Scientist: The target is a nucleotide-binding protein from a Verrucomicrobiota bacterium: MKNILSPVLAFCLVLTHVYGEEVAVLPVVTPQEAAAQEGKQVKVKGVVDGQKTSAKGITYLNFGGRFPNHVFSCVLRSKDFPEGVPSYEGKEVEVTGLIKMYEGKPSMDIKSMDQIHVTSGDADGAVSTPSASPTGETER

The starting minibinder is: DEEDYYQIKKIAKKYFKFLKKKENGEEDEDEEEYFIMMMDQMDKYQKKLFLKFLKKFKKKYKKKKNQ

Structure prediction before any mutation:
Amino acid sequence: MKNILSPVLAFCLVLTHVYGEEVAVLPVVTPQEAAAQEGKQVKVKGVVDGQKTSAKGITYLNFGGRFPNHVFSCVLRSKDFPEGVPSYEGKEVEVTGLIKMYEGKPSMDIKSMDQIHVTSGDADGAVSTPSASPTGETER
Amino acid sequence: DEEDYYQIKKIAKKYFKFLKKKENGEEDEDEEEYFIMMMDQMDKYQKKLFLKFLKKFKKKYKKKKNQ
């Protein structure tokens, strides 16, 4: 028996290979593709075309057009963001979360800043095919 | 904007149909939440337009019902 580790510890390593890697990989879709992802945990990458905050403290991020012509939206509630919601309008972002459908339009609830990242002016964060270099910061 | 006008009219028509379902005891929480999110994003002009259409649809329905 190779003996790097006890049998119990080797068992834990096997479990991480089966569970952890599959769970960590999320598909990245466009706002236009979000409607096909109902009930799935996905990453949506797109430009925020409109942002509105209601008198009740609910912030809407609209993609693929401004309200009422948007194709996908995110909902952020003030109770989850006591320091306020930053302005994302005009910026490209990646949002991660569950797609819910309302009257044929996809929506995602954002409850934590961990679910939303600005990608405009970054290395794009997406690793789909950085063909060459891992410079990672941006495609400058 | 003419496209905004059309979209607001469509939302108001759908909302009127939803209200009729609700009067008949057919509640749909996801459908109600949709209209809350739509109305919550309307500016003052869009709300005025929405209410104008809703009133118009209610008037049409009352005329048909009375025939």
């Amino acid at each position: 028996m190779k003996n790097i580790l006890s049998p119990v510890l080797a068992f834990c390593l096997v479990l991480t290979h089966v569970y952890g890697e599959e769970v960590a990989v999320l598909p990245v879709v466009t706002p236009q593709e979000a409607a096909a992802q109902e009930g799935k945990q996905v990453k949506v990458k797109g430009v925020v075309d409109g942002q509105k905050t209601s008198a009740k403290g609910i912030t809407y991020l609209n993609f693929g057009g401004r309200f009422p012509n948007h194709v996908f939206s995110c909902v952020l509630r003030s109770k989850d963001f006591p320091e306020g919601v930053p302005s994302y309008e005009g910026k490209e972002v990646e949002v991660t979360g569950l797609i819910k459908m309302y009257e044929g339009k996809p929506s995602m609830d954002i409850k934590s800043m961990d679910q939303i990242h600005v990608t405009s002016g970054d290395a794009d964060g997406a690793v789909s095919t950085p063909s060459a270099s891992p410079t990672g910061e941006t495609e400058r | 904007d003419e496209e905004d006008y059309y979209q607001i009219k469509k939302i108001a028509k759908k909302y009127f149909k939803f209200l009729k379902k609700k009067e008949n005891g057919e509640e749909d929480e996801d459908e109600e939440e949709y209209f809350i999110m739509m109305m919550d994003q309307m500016d003052k002009y869009q709300k005025k337009l929405f209410l104008k259409f809703l009133k118009k649809f209610k008037k049409k329905y009352k005329k048909k019902k009375n025939q």

Colleague: All structures and binding outcomes here are computed predictions, not measurements.

Scientist: Take binder mutations glutamine 7 to valine, glutamate 31 to lysine and methionine 37 to valine. The originals touch target Pro68, Glu103, and Tyr60 and Tyr102, respectively. Is predicted binding compromised?

Colleague: Yes, severely, with no reliable pose. Valine may be too short to reach the tyrosines, though any of the mutations could be responsible.

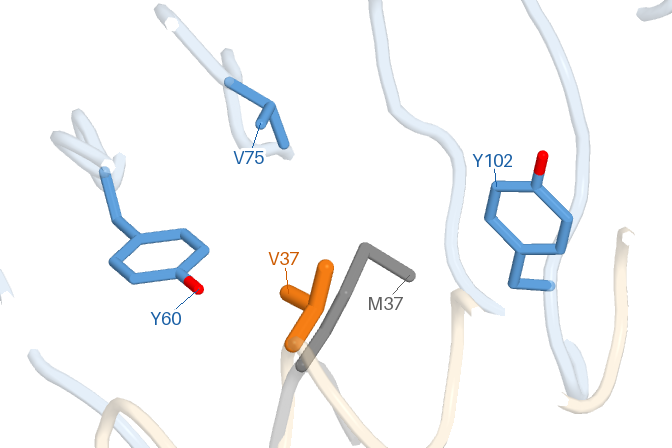
Methionine 37 to valine near Tyr60 and Tyr102, with the old side chain gray, the new one orange and target residues blue. Each close-up shows one of several predicted models, with close polar atoms joined by dashes; the text goes by what most predictions agree on, which may be fewer bonds.

Scientist: Would aspartate 4 to leucine, tyrosine 34 to phenylalanine and aspartate 43 to tryptophan damage the interface? Asp4 hydrogen-bonds to target Asn69, Tyr34 lies against Tyr102 and Glu103, and Asp43 grazes Lys52.

Colleague: Predicted binding suffers badly, leaving the placement uncertain. Leucine's side chain cannot hydrogen-bond, which may contribute.

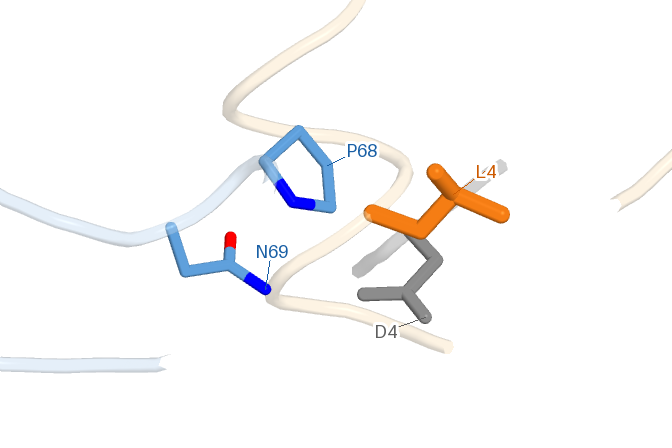
Aspartate 4 to leucine, overlaid on the baseline pose near Pro68 and Asn69.

Scientist: What follows from glutamine 7 to leucine, glutamate 33 to glutamine and glutamine 41 to lysine? Gln7 touches target Pro68, Glu33 salt-bridges Arg77, and Gln41 hydrogen-bonds to Asn62 and, through a backbone contact, Lys52.

Colleague: Modelled binding becomes far weaker, without a convincing pose. Neutralizing Glu33 and putting a positive charge near target Lys52 are both plausible causes.

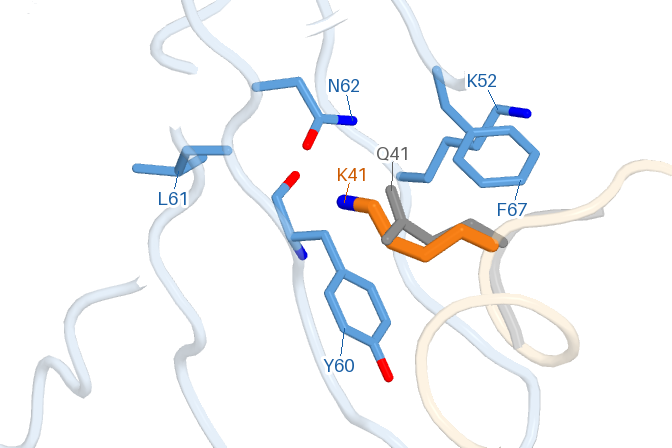
Glutamine 41 to lysine, overlaid on the baseline pose near Lys52 and Asn62.

Scientist: Assume glutamate 31 to glycine, glutamine 41 to leucine and aspartate 43 to glutamine. Glu31 neighbors target Glu103, Gln41 also packs against Tyr60 and Phe67, and Asp43 skims Lys52. Does predicted binding drop?

Colleague: Yes, steeply, and no dependable pose emerges. Leucine lacks glutamine's hydrogen-bonding amide, and glycine may loosen the second helix.

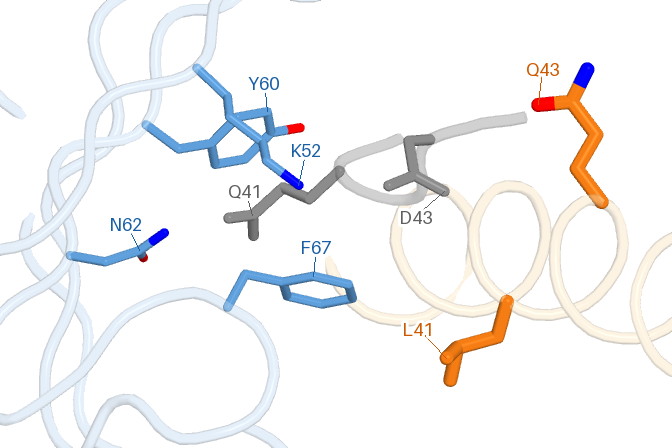
Glutamine 41 to leucine and aspartate 43 to glutamine, overlaid on the baseline pose near Lys52 and Phe67.

Scientist: Do glutamate 33 to threonine, tyrosine 34 to tryptophan and glutamine 41 to lysine compromise binding? The originals meet target Arg77, Tyr102 and Asn62, respectively.

Colleague: Yes, heavily in the prediction, with docking unresolved. This mutant again removes Glu33's charge and Gln41's amide, so it says little about tryptophan itself.

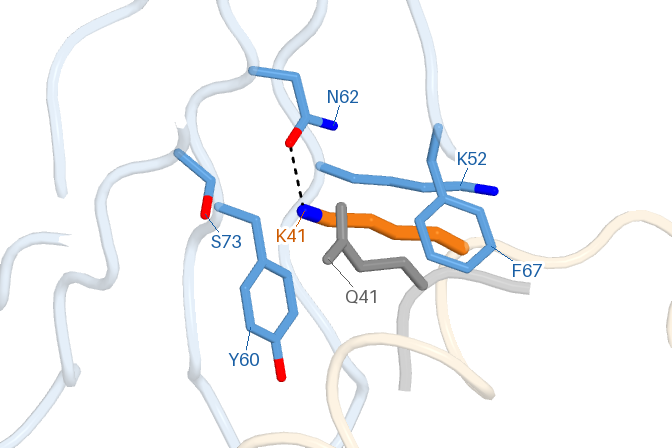
Glutamine 41 to lysine near Lys52, Tyr60 and Asn62.

Scientist: Can you tell whether aspartate 40 to arginine, methionine 42 to glycine and aspartate 43 to glutamate do damage? Asp40 hydrogen-bonds to target Ser54 and Tyr60, Met42 touches Phe67, and Asp43 brushes Lys52.

Colleague: Binding likely suffers greatly, and the pose is unreliable. Arginine probably cannot replace aspartate in accepting bonds from those hydroxyls, and glycine offers no side chain to pack.

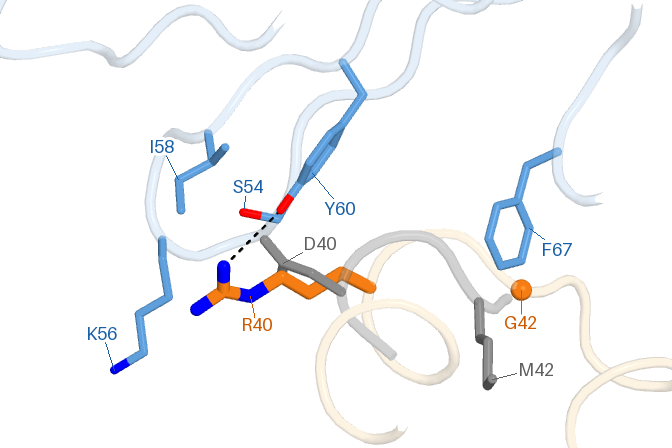
Aspartate 40 to arginine and methionine 42 to glycine near Ser54, Tyr60 and Phe67.

Scientist: What about methionine 37 to aspartate, methionine 38 to valine and aspartate 40 to serine? Met37 and Asp40 contact target Tyr60, while Met38 contacts Phe67.

Colleague: Expected binding becomes much weaker, with no settled pose. Serine may fall short of Asp40's partners, but the effects cannot be separated.

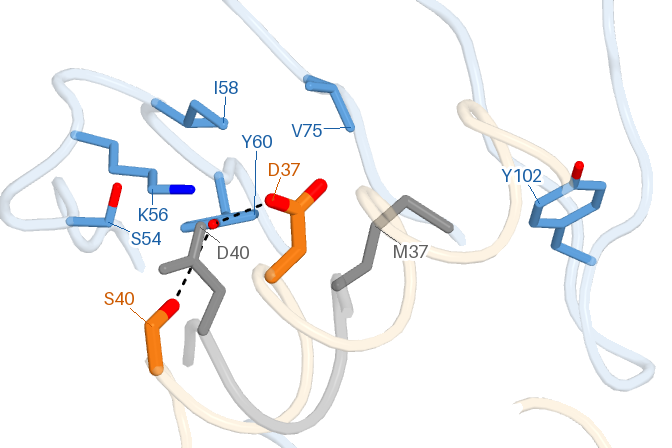
Aspartate 40 to serine and methionine 37 to aspartate near Ser54, Tyr60 and Tyr102.

Scientist: Suppose glutamine 7 to phenylalanine, tyrosine 34 to isoleucine and glutamine 46 to phenylalanine. The originals rest against target Pro68, Tyr102 and Phe67, respectively. Is a drop predicted?

Colleague: Yes, a large one, without a trustworthy pose. Losing the aromatic ring at binder position 34 may matter.

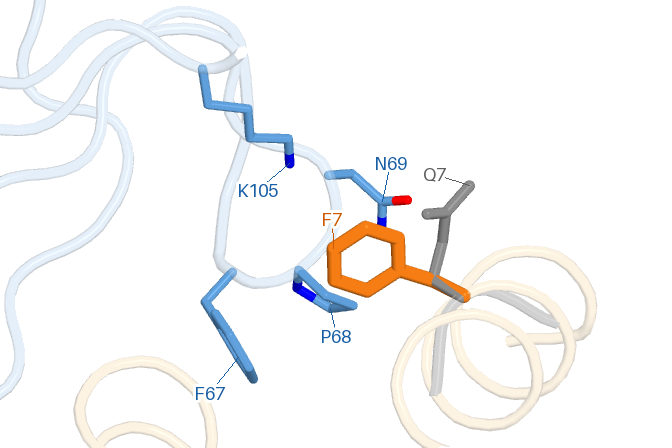
Glutamine 7 to phenylalanine, overlaid on the baseline pose near Phe67 and Pro68.

Scientist: Do glutamine 7 to arginine, aspartate 30 to arginine and glutamine 41 to glutamate compromise binding? Gln7 meets target Pro68, Asp30 grazes Tyr102, and Gln41 bonds to Asn62.

Colleague: Yes, predicted binding falls sharply and the placement is unclear. Glutamate keeps glutamine's shape but loses its hydrogen-bond donor, one possible cause.

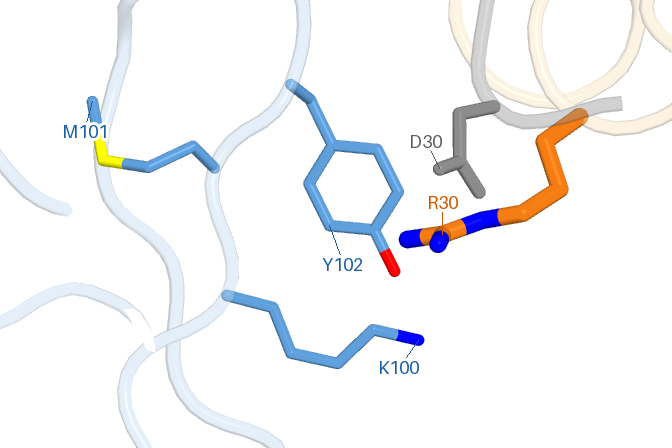
Aspartate 30 to arginine, overlaid on the baseline pose near Lys100 and Tyr102.

Scientist: Would glutamate 3 to aspartate, aspartate 4 to asparagine and methionine 42 to arginine harm the interface? Glu3 skims target Asn69, Asp4 bonds to it, and Met42 touches Phe67.

Colleague: Modelled binding suffers greatly, with no credible pose. Arginine may suit that hydrophobic contact poorly.

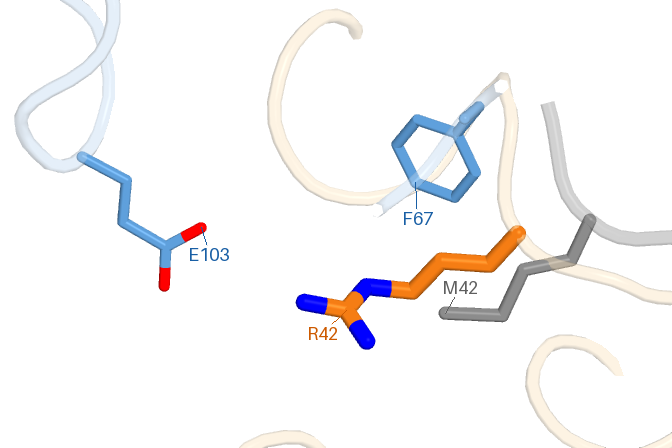
Methionine 42 to arginine near Phe67 and Glu103.

Scientist: What consequence do lysine 14 to glycine, tyrosine 34 to tryptophan and methionine 37 to asparagine have? Lys14 has no steady partner, Tyr34 meets target Tyr102 and Glu103, and Met37 meets Tyr60 and Tyr102.

Colleague: Predicted binding becomes stronger, making this the baseline. Trp34 additionally reaches target Lys105, Asn37 hydrogen-bonds to Tyr60, and Gly14 just brushes Glu103. Binder Ile11 picks up target Phe67 as Gln46 loses its packing there. The broader ring and new hydrogen bond may both help, though neither is isolated.

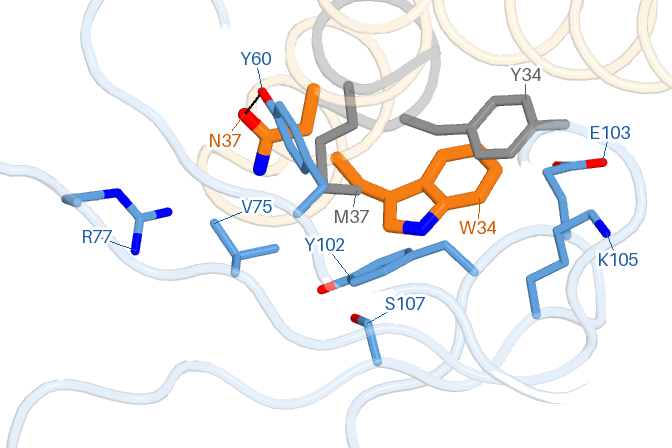
Methionine 37 to asparagine and tyrosine 34 to tryptophan near Tyr60, Tyr102 and Lys105.

Scientist: Assume glutamate 3 to alanine, glutamate 33 to histidine and phenylalanine 35 to leucine. Glu3 grazes target Asn69, Glu33 pairs with Arg77, and Phe35 lies against Glu103. Does predicted binding drop?

Colleague: Yes, greatly. Ala3 still grazes target Asn69, but His33 and Leu35 hold no steady contact, and binder Trp34 loses Lys105. The missing salt bridge and packing probably contribute.

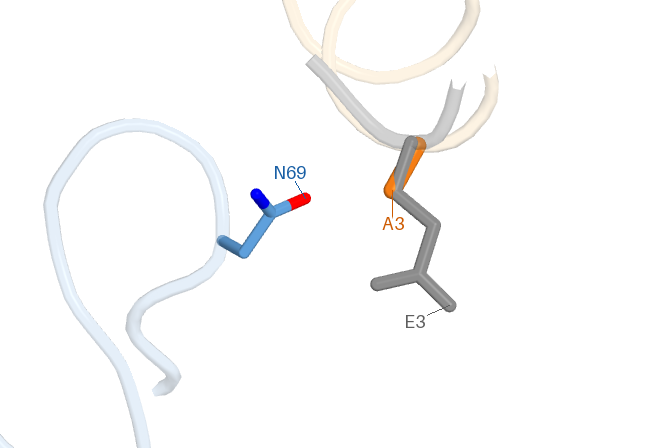
Glutamate 3 to alanine near Asn69.

Scientist: Do isoleucine 8 to methionine, aspartate 30 to serine and phenylalanine 35 to leucine compromise binding? Ile8 contacts target Phe67 and Pro68, Asp30 skims Tyr102, and Phe35 contacts Glu103.

Colleague: Yes, predicted binding is far worse. Met8 keeps its partners, but Ser30 and Leu35 have none. The binder shifts, gaining hydrogen bonds to target Glu103 and Ser54 while its Asp4 releases Pro68 and Asn69. Phe35's ring may help hold the original orientation.

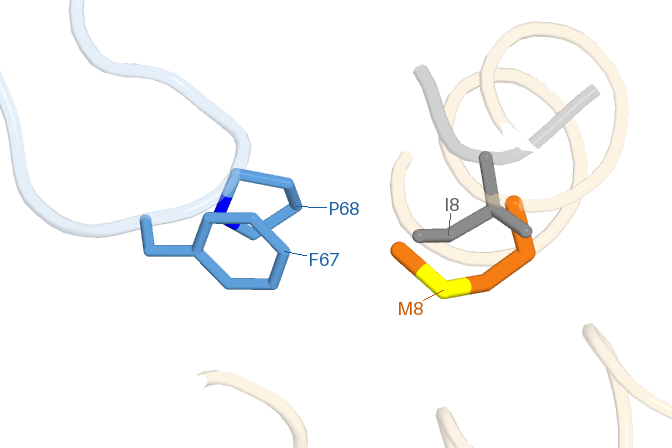
Isoleucine 8 to methionine near Phe67 and Pro68.

Scientist: Would glutamate 3 to arginine, phenylalanine 35 to leucine and glutamine 41 to aspartate do damage? The originals reach target Asn69 (lightly), Glu103 and Asn62, respectively.

Colleague: Binding likely suffers badly, with no definite pose. Aspartate is shorter than glutamine and charged, though Leu35 is again a suspect.

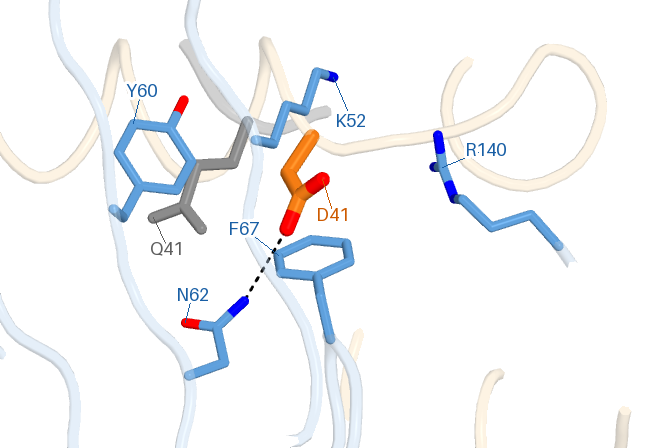
Glutamine 41 to aspartate near Lys52, Tyr60 and Asn62.

Scientist: What results from aspartate 1 to serine, glutamate 3 to glutamine and asparagine 37 to aspartate? Asp1 has no steady partner, Glu3 brushes target Asn69, and Asn37 bonds to Tyr60.

Colleague: Predicted binding strengthens, and this becomes the baseline. Asp37 still packs against target Tyr60 but trades its hydrogen bond for a salt bridge to Arg77, while contacts at binder positions 1 and 3 are unchanged. Charge pairing may help, which suggests the earlier Asp37 mutant suffered from its other mutations or different background.

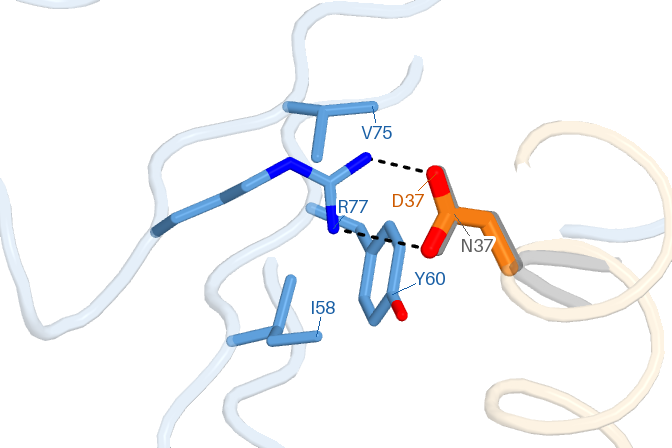
Asparagine 37 to aspartate near Tyr60 and Arg77.

Scientist: Suppose lysine 17 to arginine, glutamate 31 to leucine and phenylalanine 53 to tyrosine. Only Glu31 has steady contact, against target Tyr102 and near Glu103. Is binding predicted to drop?

Colleague: No, it's predicted to rise, so this is now the baseline. Arg17 salt-bridges target Glu103, Leu31 keeps the Tyr102 contact, and Tyr53 has no steady partner. Binder Asp30 now packs against target Tyr102, though Gln7 loses a hydrogen bond to Lys105. Replacing repulsion with attraction around Glu103 plausibly explains the gain.

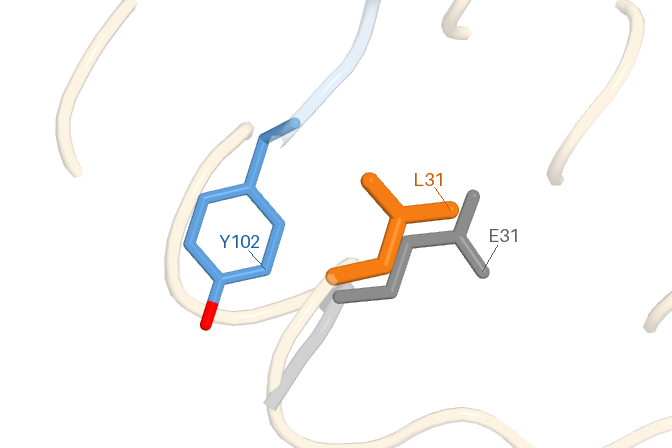
Glutamate 31 to leucine near Tyr102.

Scientist: Do tyrosine 5 to glutamate, aspartate 37 to asparagine and glutamine 46 to histidine compromise binding? Tyr5 lacks steady contact, Asp37 pairs with target Arg77, and Gln46 grazes Phe67 and Pro68.

Colleague: No, predicted binding roughly matches the baseline, which stays. Asn37 swaps the salt bridge for a hydrogen bond to target Tyr60, His46 packs against Phe67, and Glu5 finds no partner. These changes may offset each other, so that salt bridge seems dispensable here.

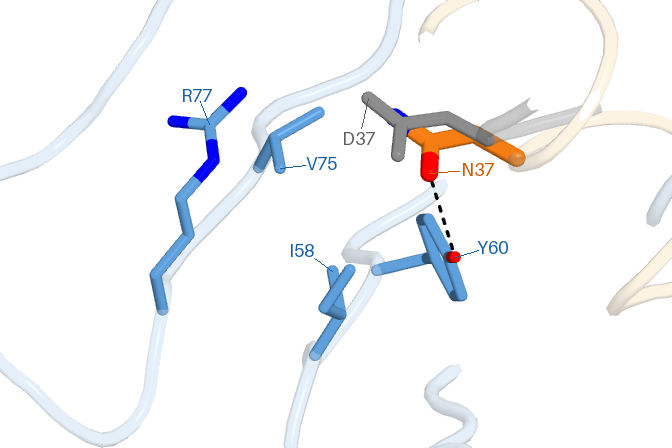
Aspartate 37 to asparagine near Tyr60 and Arg77.

Scientist: Which design is best overall?

Colleague: The one carrying Ser1, Gln3, Gly14, Arg17, Leu31, Trp34, Asp37 and Tyr53, predicted to bind far better than the start, with a confident interface: SEQDYYQIKKIAKGYFRFLKKKENGEEDEDLEEWFIDMMDQMDKYQKKLFLKYLKKFKKKYKKKKNQ

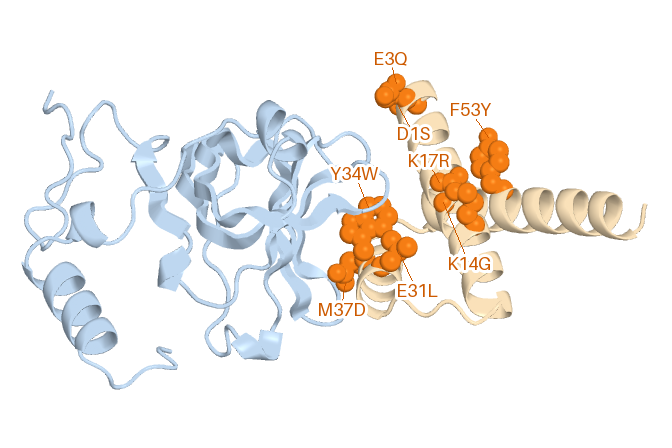
The final complex, with the target pale blue, the binder pale orange and side chains differing from the start as orange spheres.

Scientist: What does this target want?

Colleague: The predictions favor a second helix with Glu33 facing target Arg77, aspartate or asparagine at 37 beside Tyr60, Asp40 bonding to Ser54 and Tyr60, and Gln41's amide at Asn62. Around target Tyr102 and Glu103, they favor the binder's aromatic Trp34 and Phe35, nonpolar Leu31 and positive Arg17. Hydrophobic Ile8, Ile11 and Met42 cover target Phe67, while the binder's Asp4 and Gln7 meet Pro68 and Asn69.

They disfavor replacing binder Glu33, Asp40 or Gln41, shrinking Phe35 to leucine, and probably placing an acid near target Glu103. Since mutations always come in groups, each preference remains an inference.